Substitutions in a minibinder against a phage major tail protein

The target was the major tail protein of an unclassified Caudoviricetes virus, or possibly one domain of it.

Target sequence: MGCLNKLNKAILVDCDGGATGVAEMLLVNFADISFKSVANGVANVDLIAGTKAVLVESNKKGVNATEEIKQNDNAPTALTQAVTFTLYQGNANGTQIVNQILNGTFLALVKTKAGRIRAYGYNYGLSVTAISEDLNANGGFTTITLSTPENVIGEARLNFSETSYINPLRAAAIVTES

Starting binder sequence: SPERERRLRERFQKKQKEFVARLFALMEDARENGMSSKELNQQIKPLIEENKKIPRDYVQQLQQ

Computed backbone of the complex, before any changes:
């Protein structure tokens, strides 16, 4: 179906959905963050020395990132954020990475194919809310959803420093295997 | 304070280790017994629902 017949900027985002779409993301454990800052809507984080983010690359079963409007009676409207991705668990390294993700609360730095970086879970983190196993694939694939916790105020849409994403965060990151 | 944050993190990590141990034991049992993906995922769901409050409580307490 042709999205080319819709010229509204909001519809372009909707038509492209995940197609604009996620190229990759970095998962940063909240416990590893030593400092957070925001200037002019652009976030940055510093990590505790020796700690590393986890790089998840988008492929056919790749990364999906979503936001939903959360209406609050006594607070401004906010967002519930989620990332969904699939990891191969057929070797010890993959199993260790899945274990690390399930044991933590994460900031997700989502890189679009256009190169923009958005922060998901900046204030309340993203924590596991769904797991699905595909036992029929060689050694198994694990699909994980990390989401904003229930009963928190919620998040705002937030860009992240492209410079800091590239170096040091991505450059030092643990790479997931396929 | 740093000490409070350390105690909160340790409590959270202990509870999450128990959750992950149960989850991995379930996955291992499913493989050994030839459980279908559908059956396994149906058993995983209540475990996830039970665990959701642990990370929520942790991040809320960090914000205090």
């Amino acid at each position: 179906m042709g999205c080319l017949n819709k010229l509204n900027k909001a519809i372009l985002v909707d038509c492209d959905g995940g197609a604009t779409g996620v190229a990759e993301m970095l998962l940063v454990n909240f416990a590893d963050i030593s400092f957070k800052s925001v200037a002019n809507g652009v976030a940055n984080v510093d990590l505790i020395a020796g700690t590393k983010a986890v790089l998840v690359e988008s492929n056919k079963k790749g990364v999906n990132a979503t936001e939903e409007i959360k209406q609050n009676d006594n607070a401004p409207t906010a967002l519930t954020q989620a990332v969904t991705f699939t990891l191969y668990q057929g070797n010890a390294n993959g199993t260790q990475i899945v274990n690390q993700i399930l044991n933590g609360t994460f900031l997700a730095l989502v890189k679009t194919k256009a190169g923009r970086i958005r922060a998901y879970g900046y204030n309340y983190g993203l924590s596991v809310t769904a797991i699905s196993e595909d036992l029929n694939a060689n050694g198994g694939f694990t699909t994980i959803t990390l989401s904003t916790p229930e009963n928190v105020i919620g998040e705002a849409r937030l860009n992240f420093s492209e410079t800091s994403y590239i170096n040091p965060l991505r450059a030092a990151a643990i790479v997931t295997e396929s | 304070s740093p000490e409070r944050e350390r105690r909160l993190r340790e409590r959270f990590q202990k509870k999450q280790k128990e959750f992950v141990a149960r989850l991995f034991a379930l996955m291992e049992d499913a493989r050994e017994n030839g459980m279908s993906s559908k059956e396994l995922n149906q058993q995983i769901k209540p475990l996830i629902e039970e665990n959701k409050k642990i990370p929520r409580d942790y991040v809320q307490q960090l914000q205090q």

All structures and binding effects described here were predicted by computation, and none was measured in a laboratory.

(1) With tyrosine in place of the binder's Phe12, the mutant was predicted to bind worse, and the starting design remained the incumbent, the best design so far. Phe12, in the first helix, had rested against the target's loop residue Gly104. Tyrosine adds a hydroxyl that may have lacked room or a partner there, but the mutant could not be placed reliably on the target, so this was only a guess.

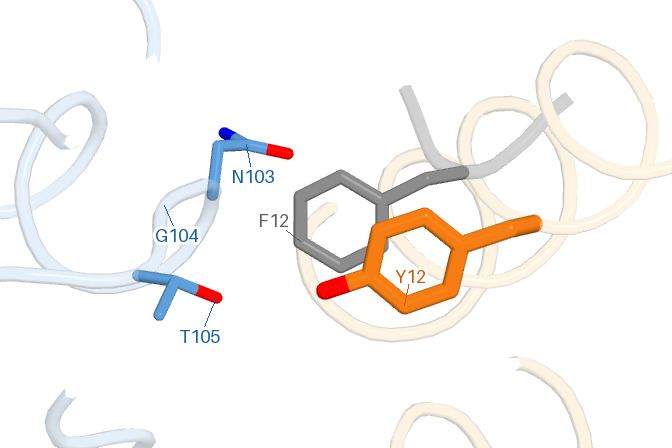
Tyrosine in place of Phe12 near target Asn103, Gly104 and Thr105, with the old side chain gray, the new one orange and the target's residues blue. These views use one predicted model apiece and draw its polar contacts as dashes; the description keeps to bonds found in a majority of the models.

(2) Lysine in place of Arg56, in the binder's second helix, decreased predicted affinity sharply and was dropped. The arginine had lain against target Pro149, and the mutant had no dependable binding geometry. Since lysine keeps the positive charge, charge alone was evidently insufficient. The flat end of arginine may have suited this loop better than a flexible chain ending in an amine.

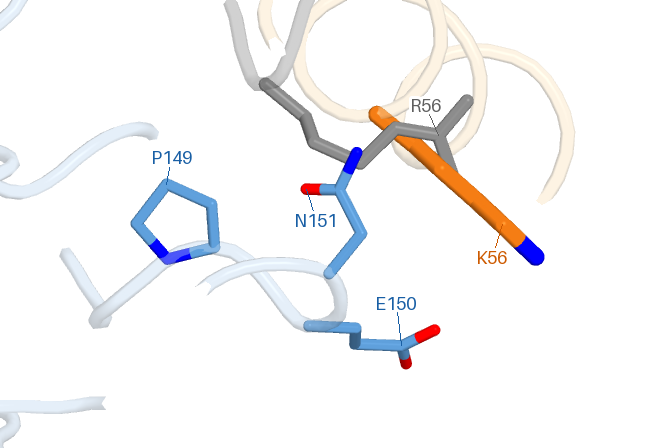
Lysine in place of Arg56, beside target Pro149, Glu150 and Asn151.

(3) Putting leucine in place of the binder's Ile48 left the ranking about the same, so the incumbent stayed. Both side chains covered Val128, Thr129 and Ile131 on a target strand, and leucine also reached Ala130. Nearby, binder Leu23 gained contact with target Ile131, while binder Lys52 lost Thr129. This largely nonpolar patch seemed to accept either branching pattern.

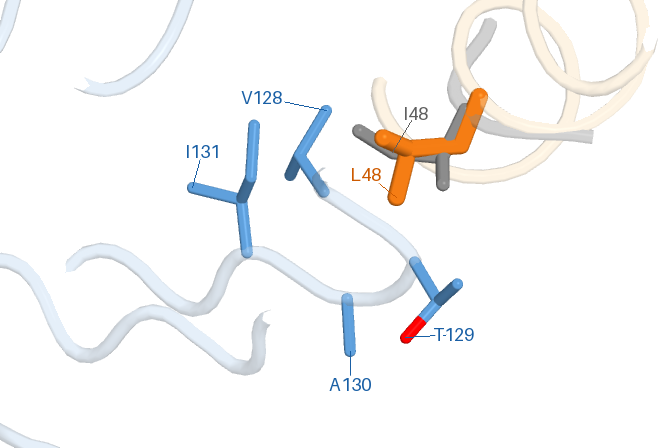
Leucine in place of Ile48, over target Val128, Thr129, Ala130 and Ile131.

(4) Leucine in place of the binder's Arg31 was computed to be strongly unfavorable and was discarded. This first-helix arginine had only grazed target Gln89 and Leu135, and the mutant's position on the target was uncertain. Such faint contacts did not explain so large a loss.

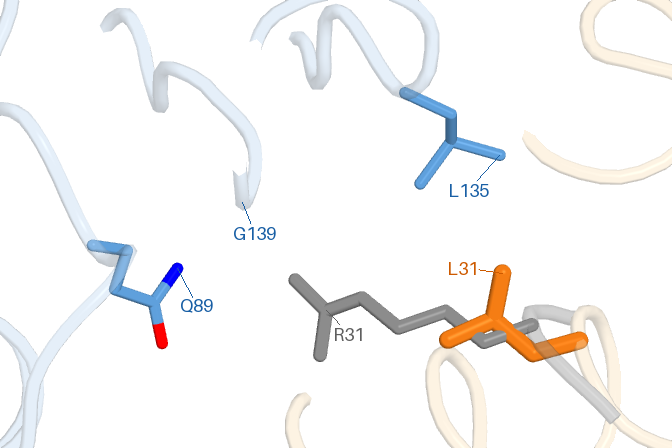
Leucine in place of Arg31 near target Gln89, Leu135 and Gly139, with the mutant overlaid on the earlier design's pose.

(5) A mutant with valine in place of the binder's Lys17 ranked far lower and was also set aside. The lysine had hydrogen-bonded to target Asn103 through its own backbone, which valine could in principle do too. No trustworthy complex emerged to show what changed. Valine branches close to the backbone and is a poorer helix former, so it may have unsettled the first helix.

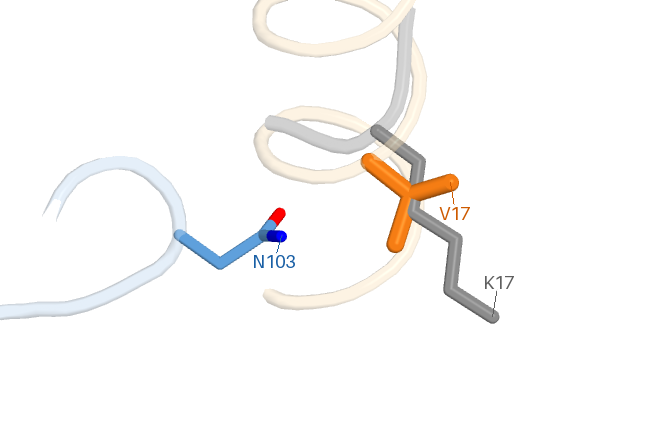
Valine in place of Lys17, next to target Asn103.

(6) Alanine in place of the binder's Asn41 was predicted to bind much worse, leaving the incumbent unchanged. From the second helix, the asparagine had pressed against target Ser132 and hydrogen-bonded both to that residue and to the backbone of Glu133. A methyl group cannot supply such bonds. Their loss was a plausible cause, although the mutant's placement was too uncertain to confirm it.

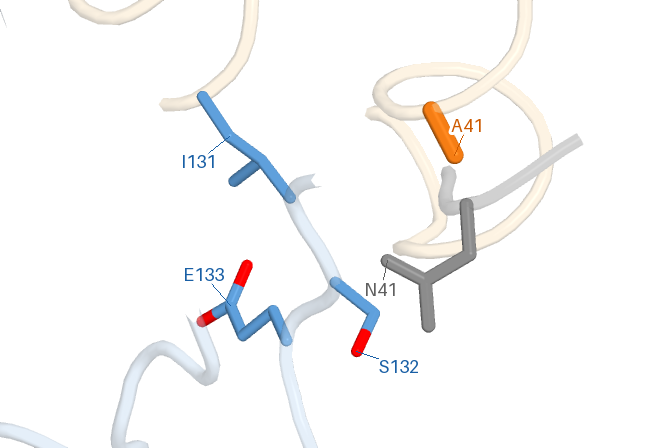
Alanine in place of Asn41, facing target Ile131, Ser132 and Glu133.

(7) With phenylalanine in place of the binder's Pro55, predicted affinity increased greatly, and this mutant became the incumbent. Proline had contacted only target Ser127, whereas the aromatic ring spread across Thr105, Leu126, Ser127, Thr148 and Pro149. Binder Gln16 shifted its hydrogen bond from the backbone of target Leu102 to that of Gly104, and binder Arg56 gave up packing against Pro149. The gain probably came from covering more surface, perhaps helped by removing a proline, which lacks the backbone hydrogen needed to continue a helix.

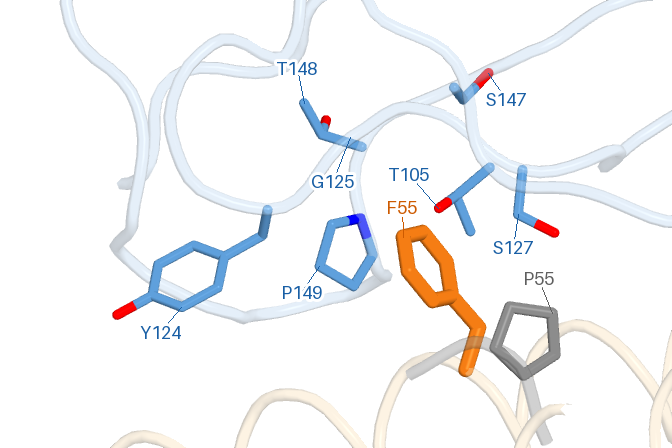
Phenylalanine in place of Pro55, among target residues including Thr105, Ser127, Thr148 and Pro149.

(8) Methionine in place of the binder's Val59 ranked far below the new incumbent and was not kept. Both residues sat against target Tyr124, Pro149 and Val152. Binder Gln63 gained a hydrogen bond to Tyr124, but binder Gln16 lost its hold on target Gly104, and binder Asn51 its bond to Ser127. The longer side chain may have nudged the binder out of position, though the contacts did not readily account for the size of the drop.

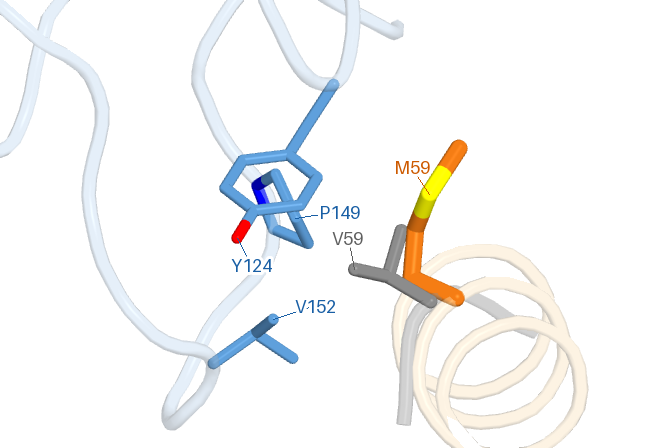
Methionine in place of Val59, against target Tyr124, Pro149 and Val152.

(9) This mutant combined three binder substitutions: glutamine in place of Asn41, tyrosine in place of Phe55 and valine in place of Gln60. It was predicted to bind worse, and none was retained. Gln41 still touched target Ser132 but traded asparagine's hydrogen bonds for one to the backbone of Ile131. Tyr55 preserved the ring's packing and added bonds to the backbone of target Tyr124 and Gly125, while Val60 scarcely reached Val152, which glutamine had lain against. No single substitution could be blamed, but the new hydrogen bonds did not add up to a better design.

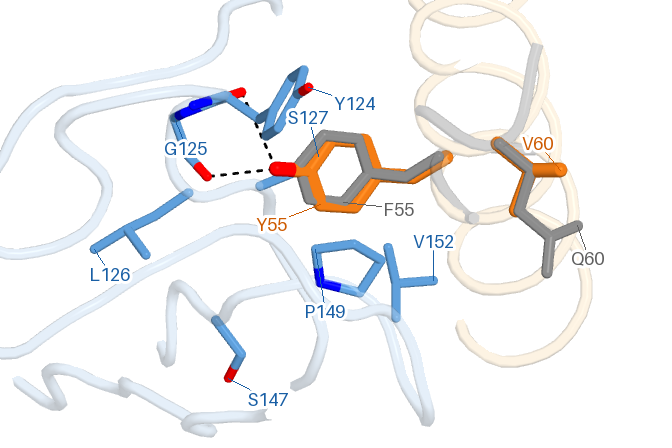
Tyrosine in place of Phe55 and valine in place of Gln60, near target Tyr124, Gly125, Ser127, Pro149 and Val152.

(10) Phenylalanine in place of the binder's Leu40 was computed to be unfavorable, so leucine stayed. It had packed against target Glu133 and Leu135, whereas the ring met Ser132 and Glu133. Some packing appeared elsewhere, but the neighboring binder residue Asn41 lost its hydrogen bond to Ser132. The extra bulk may have disturbed that polar contact while forfeiting the nonpolar one with Leu135.

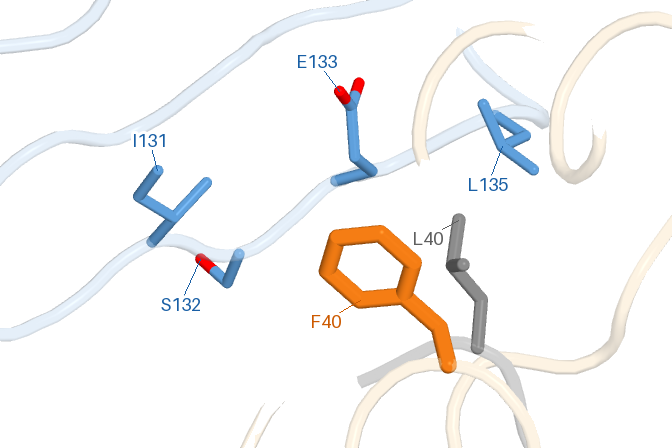
Phenylalanine in place of Leu40, near target Ile131, Ser132, Glu133 and Leu135.

(11) Predicted affinity decreased steeply with glycine in place of the binder's Asn41, and the mutant was rejected. Glycine made no lasting contact with the target. Binder Arg31 formed a salt bridge with target Glu133, and binder Ser37 bonded to its backbone, but binder Arg56 lost its salt bridge with Glu150. Together with the alanine and glutamine mutants, this suggested that asparagine had the length and polar groups suited to Ser132 and Glu133.

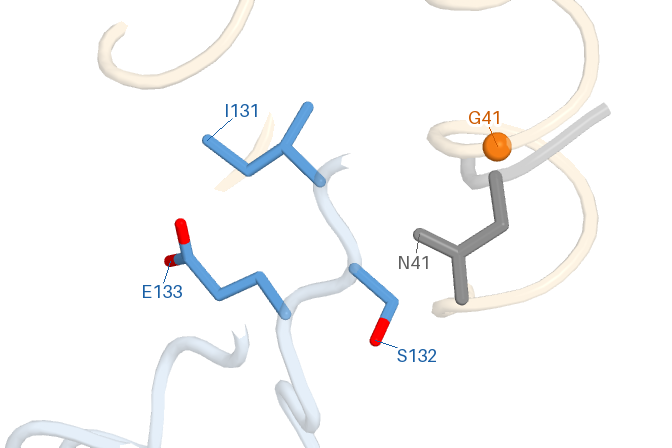
Glycine in place of Asn41, opposite target Ile131, Ser132 and Glu133.

(12) Methionine in place of the binder's Phe24 made little difference to predicted binding, and phenylalanine was retained. The ring had covered Thr95, Asn99 and Leu102 on a target helix, while methionine touched only Asn99. Binder Leu23 picked up contact with Leu102, which may have offset the smaller footprint.

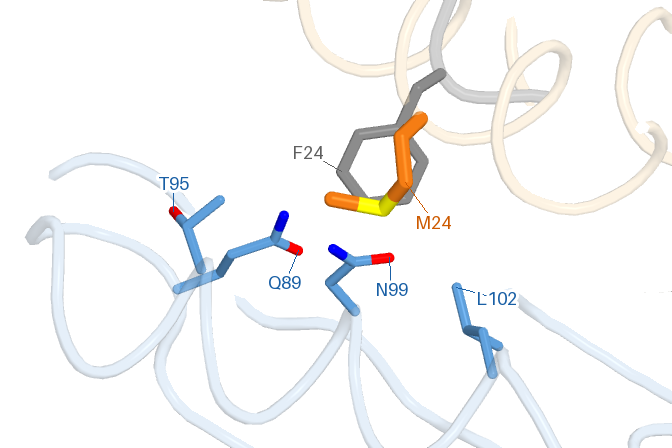
Methionine in place of Phe24, near target Gln89, Thr95, Asn99 and Leu102.

(13) With phenylalanine in place of the binder's Asn51, the mutant ranked higher and took over as the incumbent. Asparagine had hydrogen-bonded to target Ser127 and the backbone of Val128. The ring gave up those bonds and lay against Val128 instead. Binder Gln16 also lost a bond to Ser127 but regained one to the backbone of Leu102. Burying the nonpolar valine was probably worth more than hydrogen bonds that water could also provide.

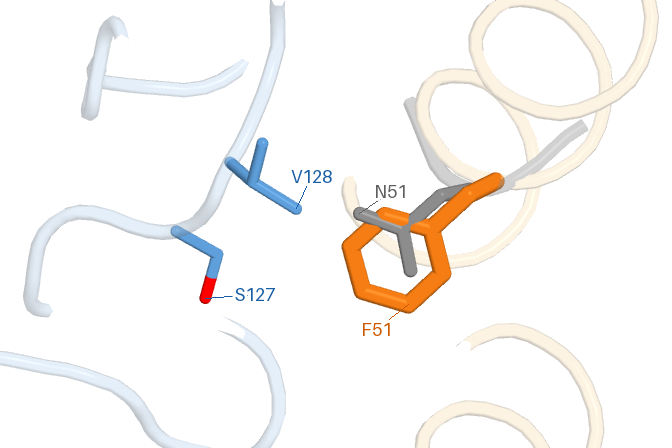
Phenylalanine in place of Asn51, beside target Ser127 and Val128.

(14) Alanine in place of the binder's Gln42 was computed to be roughly neutral and was not adopted. Neither residue made sustained contact with the target, consistent with a second-helix position outside the interface. The distant salt bridge between binder Arg56 and target Glu150 disappeared without an evident cost.

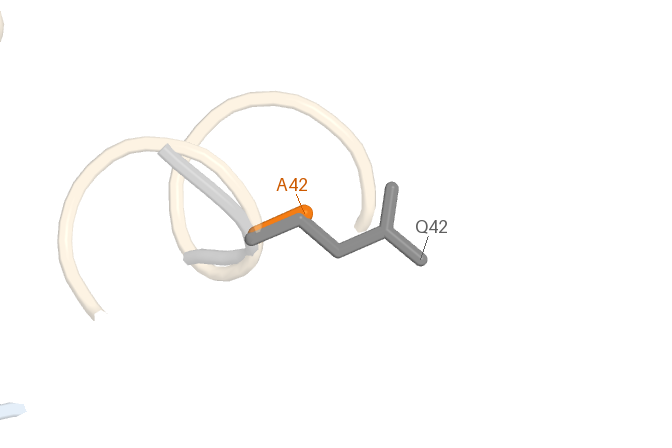
Alanine in place of Gln42, with no target residue near enough to be drawn.

(15) Three substitutions were made together in the binder's first helix: arginine in place of Lys17, methionine in place of Phe19 and valine in place of Leu23. The mutant was predicted to bind better and became the incumbent, carrying all three forward. Arg17 only brushed target Asn103, as lysine had. Met19 loosened the contact with Val128, and Val23 maintained that with Ile131. Binder Phe24 shifted from target Leu102 to Val98, and binder Lys52 reached Glu150, though binder Glu49 also came close to that like charge. Smaller side chains at 19 and 23 may have let the helices settle differently, but the credit could not be divided among the substitutions.

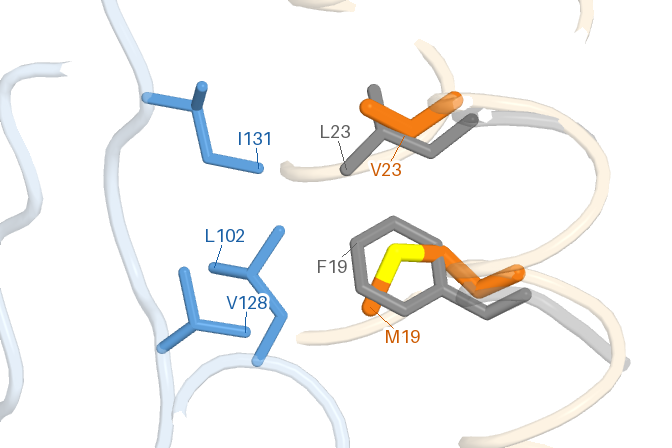
Valine in place of Leu23 and methionine in place of Phe19, near target Leu102, Val128 and Ile131.

(16) Asparagine in place of the binder's Phe55 decreased predicted affinity and was discarded. The ring had spanned target Ser127, Thr148 and Pro149, but asparagine reached only Pro149. Farther along the helix, binder Gln60 lost contact with target Val152, and binder Leu62 with Tyr124. As with the original proline, a small side chain seemed to leave too much of this surface uncovered.

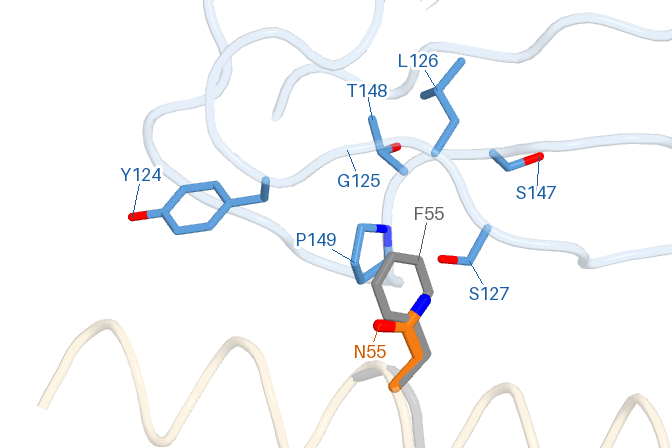
Asparagine in place of Phe55, among target residues including Ser127, Thr148 and Pro149.

(17) Histidine in place of the binder's Arg56 ranked about level with the incumbent, which was kept. By now the arginine only skimmed target Pro149, Glu150 and Val152. Histidine hydrogen-bonded to the backbone of Glu150 and packed against Val152, while binder Gln60 lost its contact with that valine. Its flat ring might explain why it was tolerated when lysine was not, but the two had been tested in different incumbents.

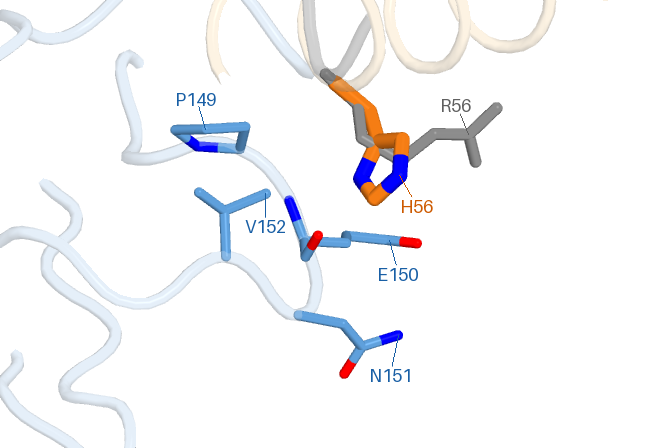
Histidine in place of Arg56, beside target Pro149, Glu150, Asn151 and Val152.

The best design overall was mutant 15, which carried Arg17, Met19, Val23, Phe51 and Phe55. It was predicted to bind far better than the starting design, and its interface was modelled with confidence.

Final binder sequence: SPERERRLRERFQKKQREMVARVFALMEDARENGMSSKELNQQIKPLIEEFKKIFRDYVQQLQQ

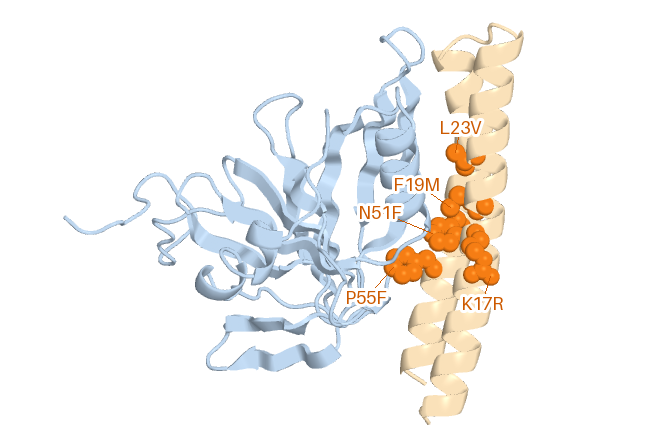
The whole final complex, with the target pale blue, the binder pale orange and the side chains that differ from the start as orange spheres.

Against this target, the predictions favored broad nonpolar coverage from the binder's second helix. Phenylalanine at 55 over target Ser127, Thr148 and Pro149 gave the largest gain, and phenylalanine at 51 over Val128 added to it. Elsewhere, fit appeared to matter more than bulk: valine at 59 against target Tyr124, Pro149 and Val152, leucine at 40 against Glu133 and Leu135, and isoleucine or leucine at 48 over Thr129 and Ile131. The polar residue best supported by the mutants was asparagine at 41, bonded to target Ser132 and the backbone of Glu133.

In the first helix, binder Gln16 and Val20 met the target around Leu102 and Asn103, though neither was varied. Position 24 accepted phenylalanine or methionine against the target helix, and the predictions favored keeping arginine at 31, which in the final model formed a salt bridge with target Glu133. Arg17, Met19 and Val23 were supported only as a set.

The computed results argued against proline or asparagine at 55, alanine or glycine at 41, and enlarging 40 to phenylalanine or 59 to methionine. They also disfavored tyrosine at 12, valine at 17, leucine at 31 and lysine at 56, although these were tested only in the starting design and the reasons remained uncertain.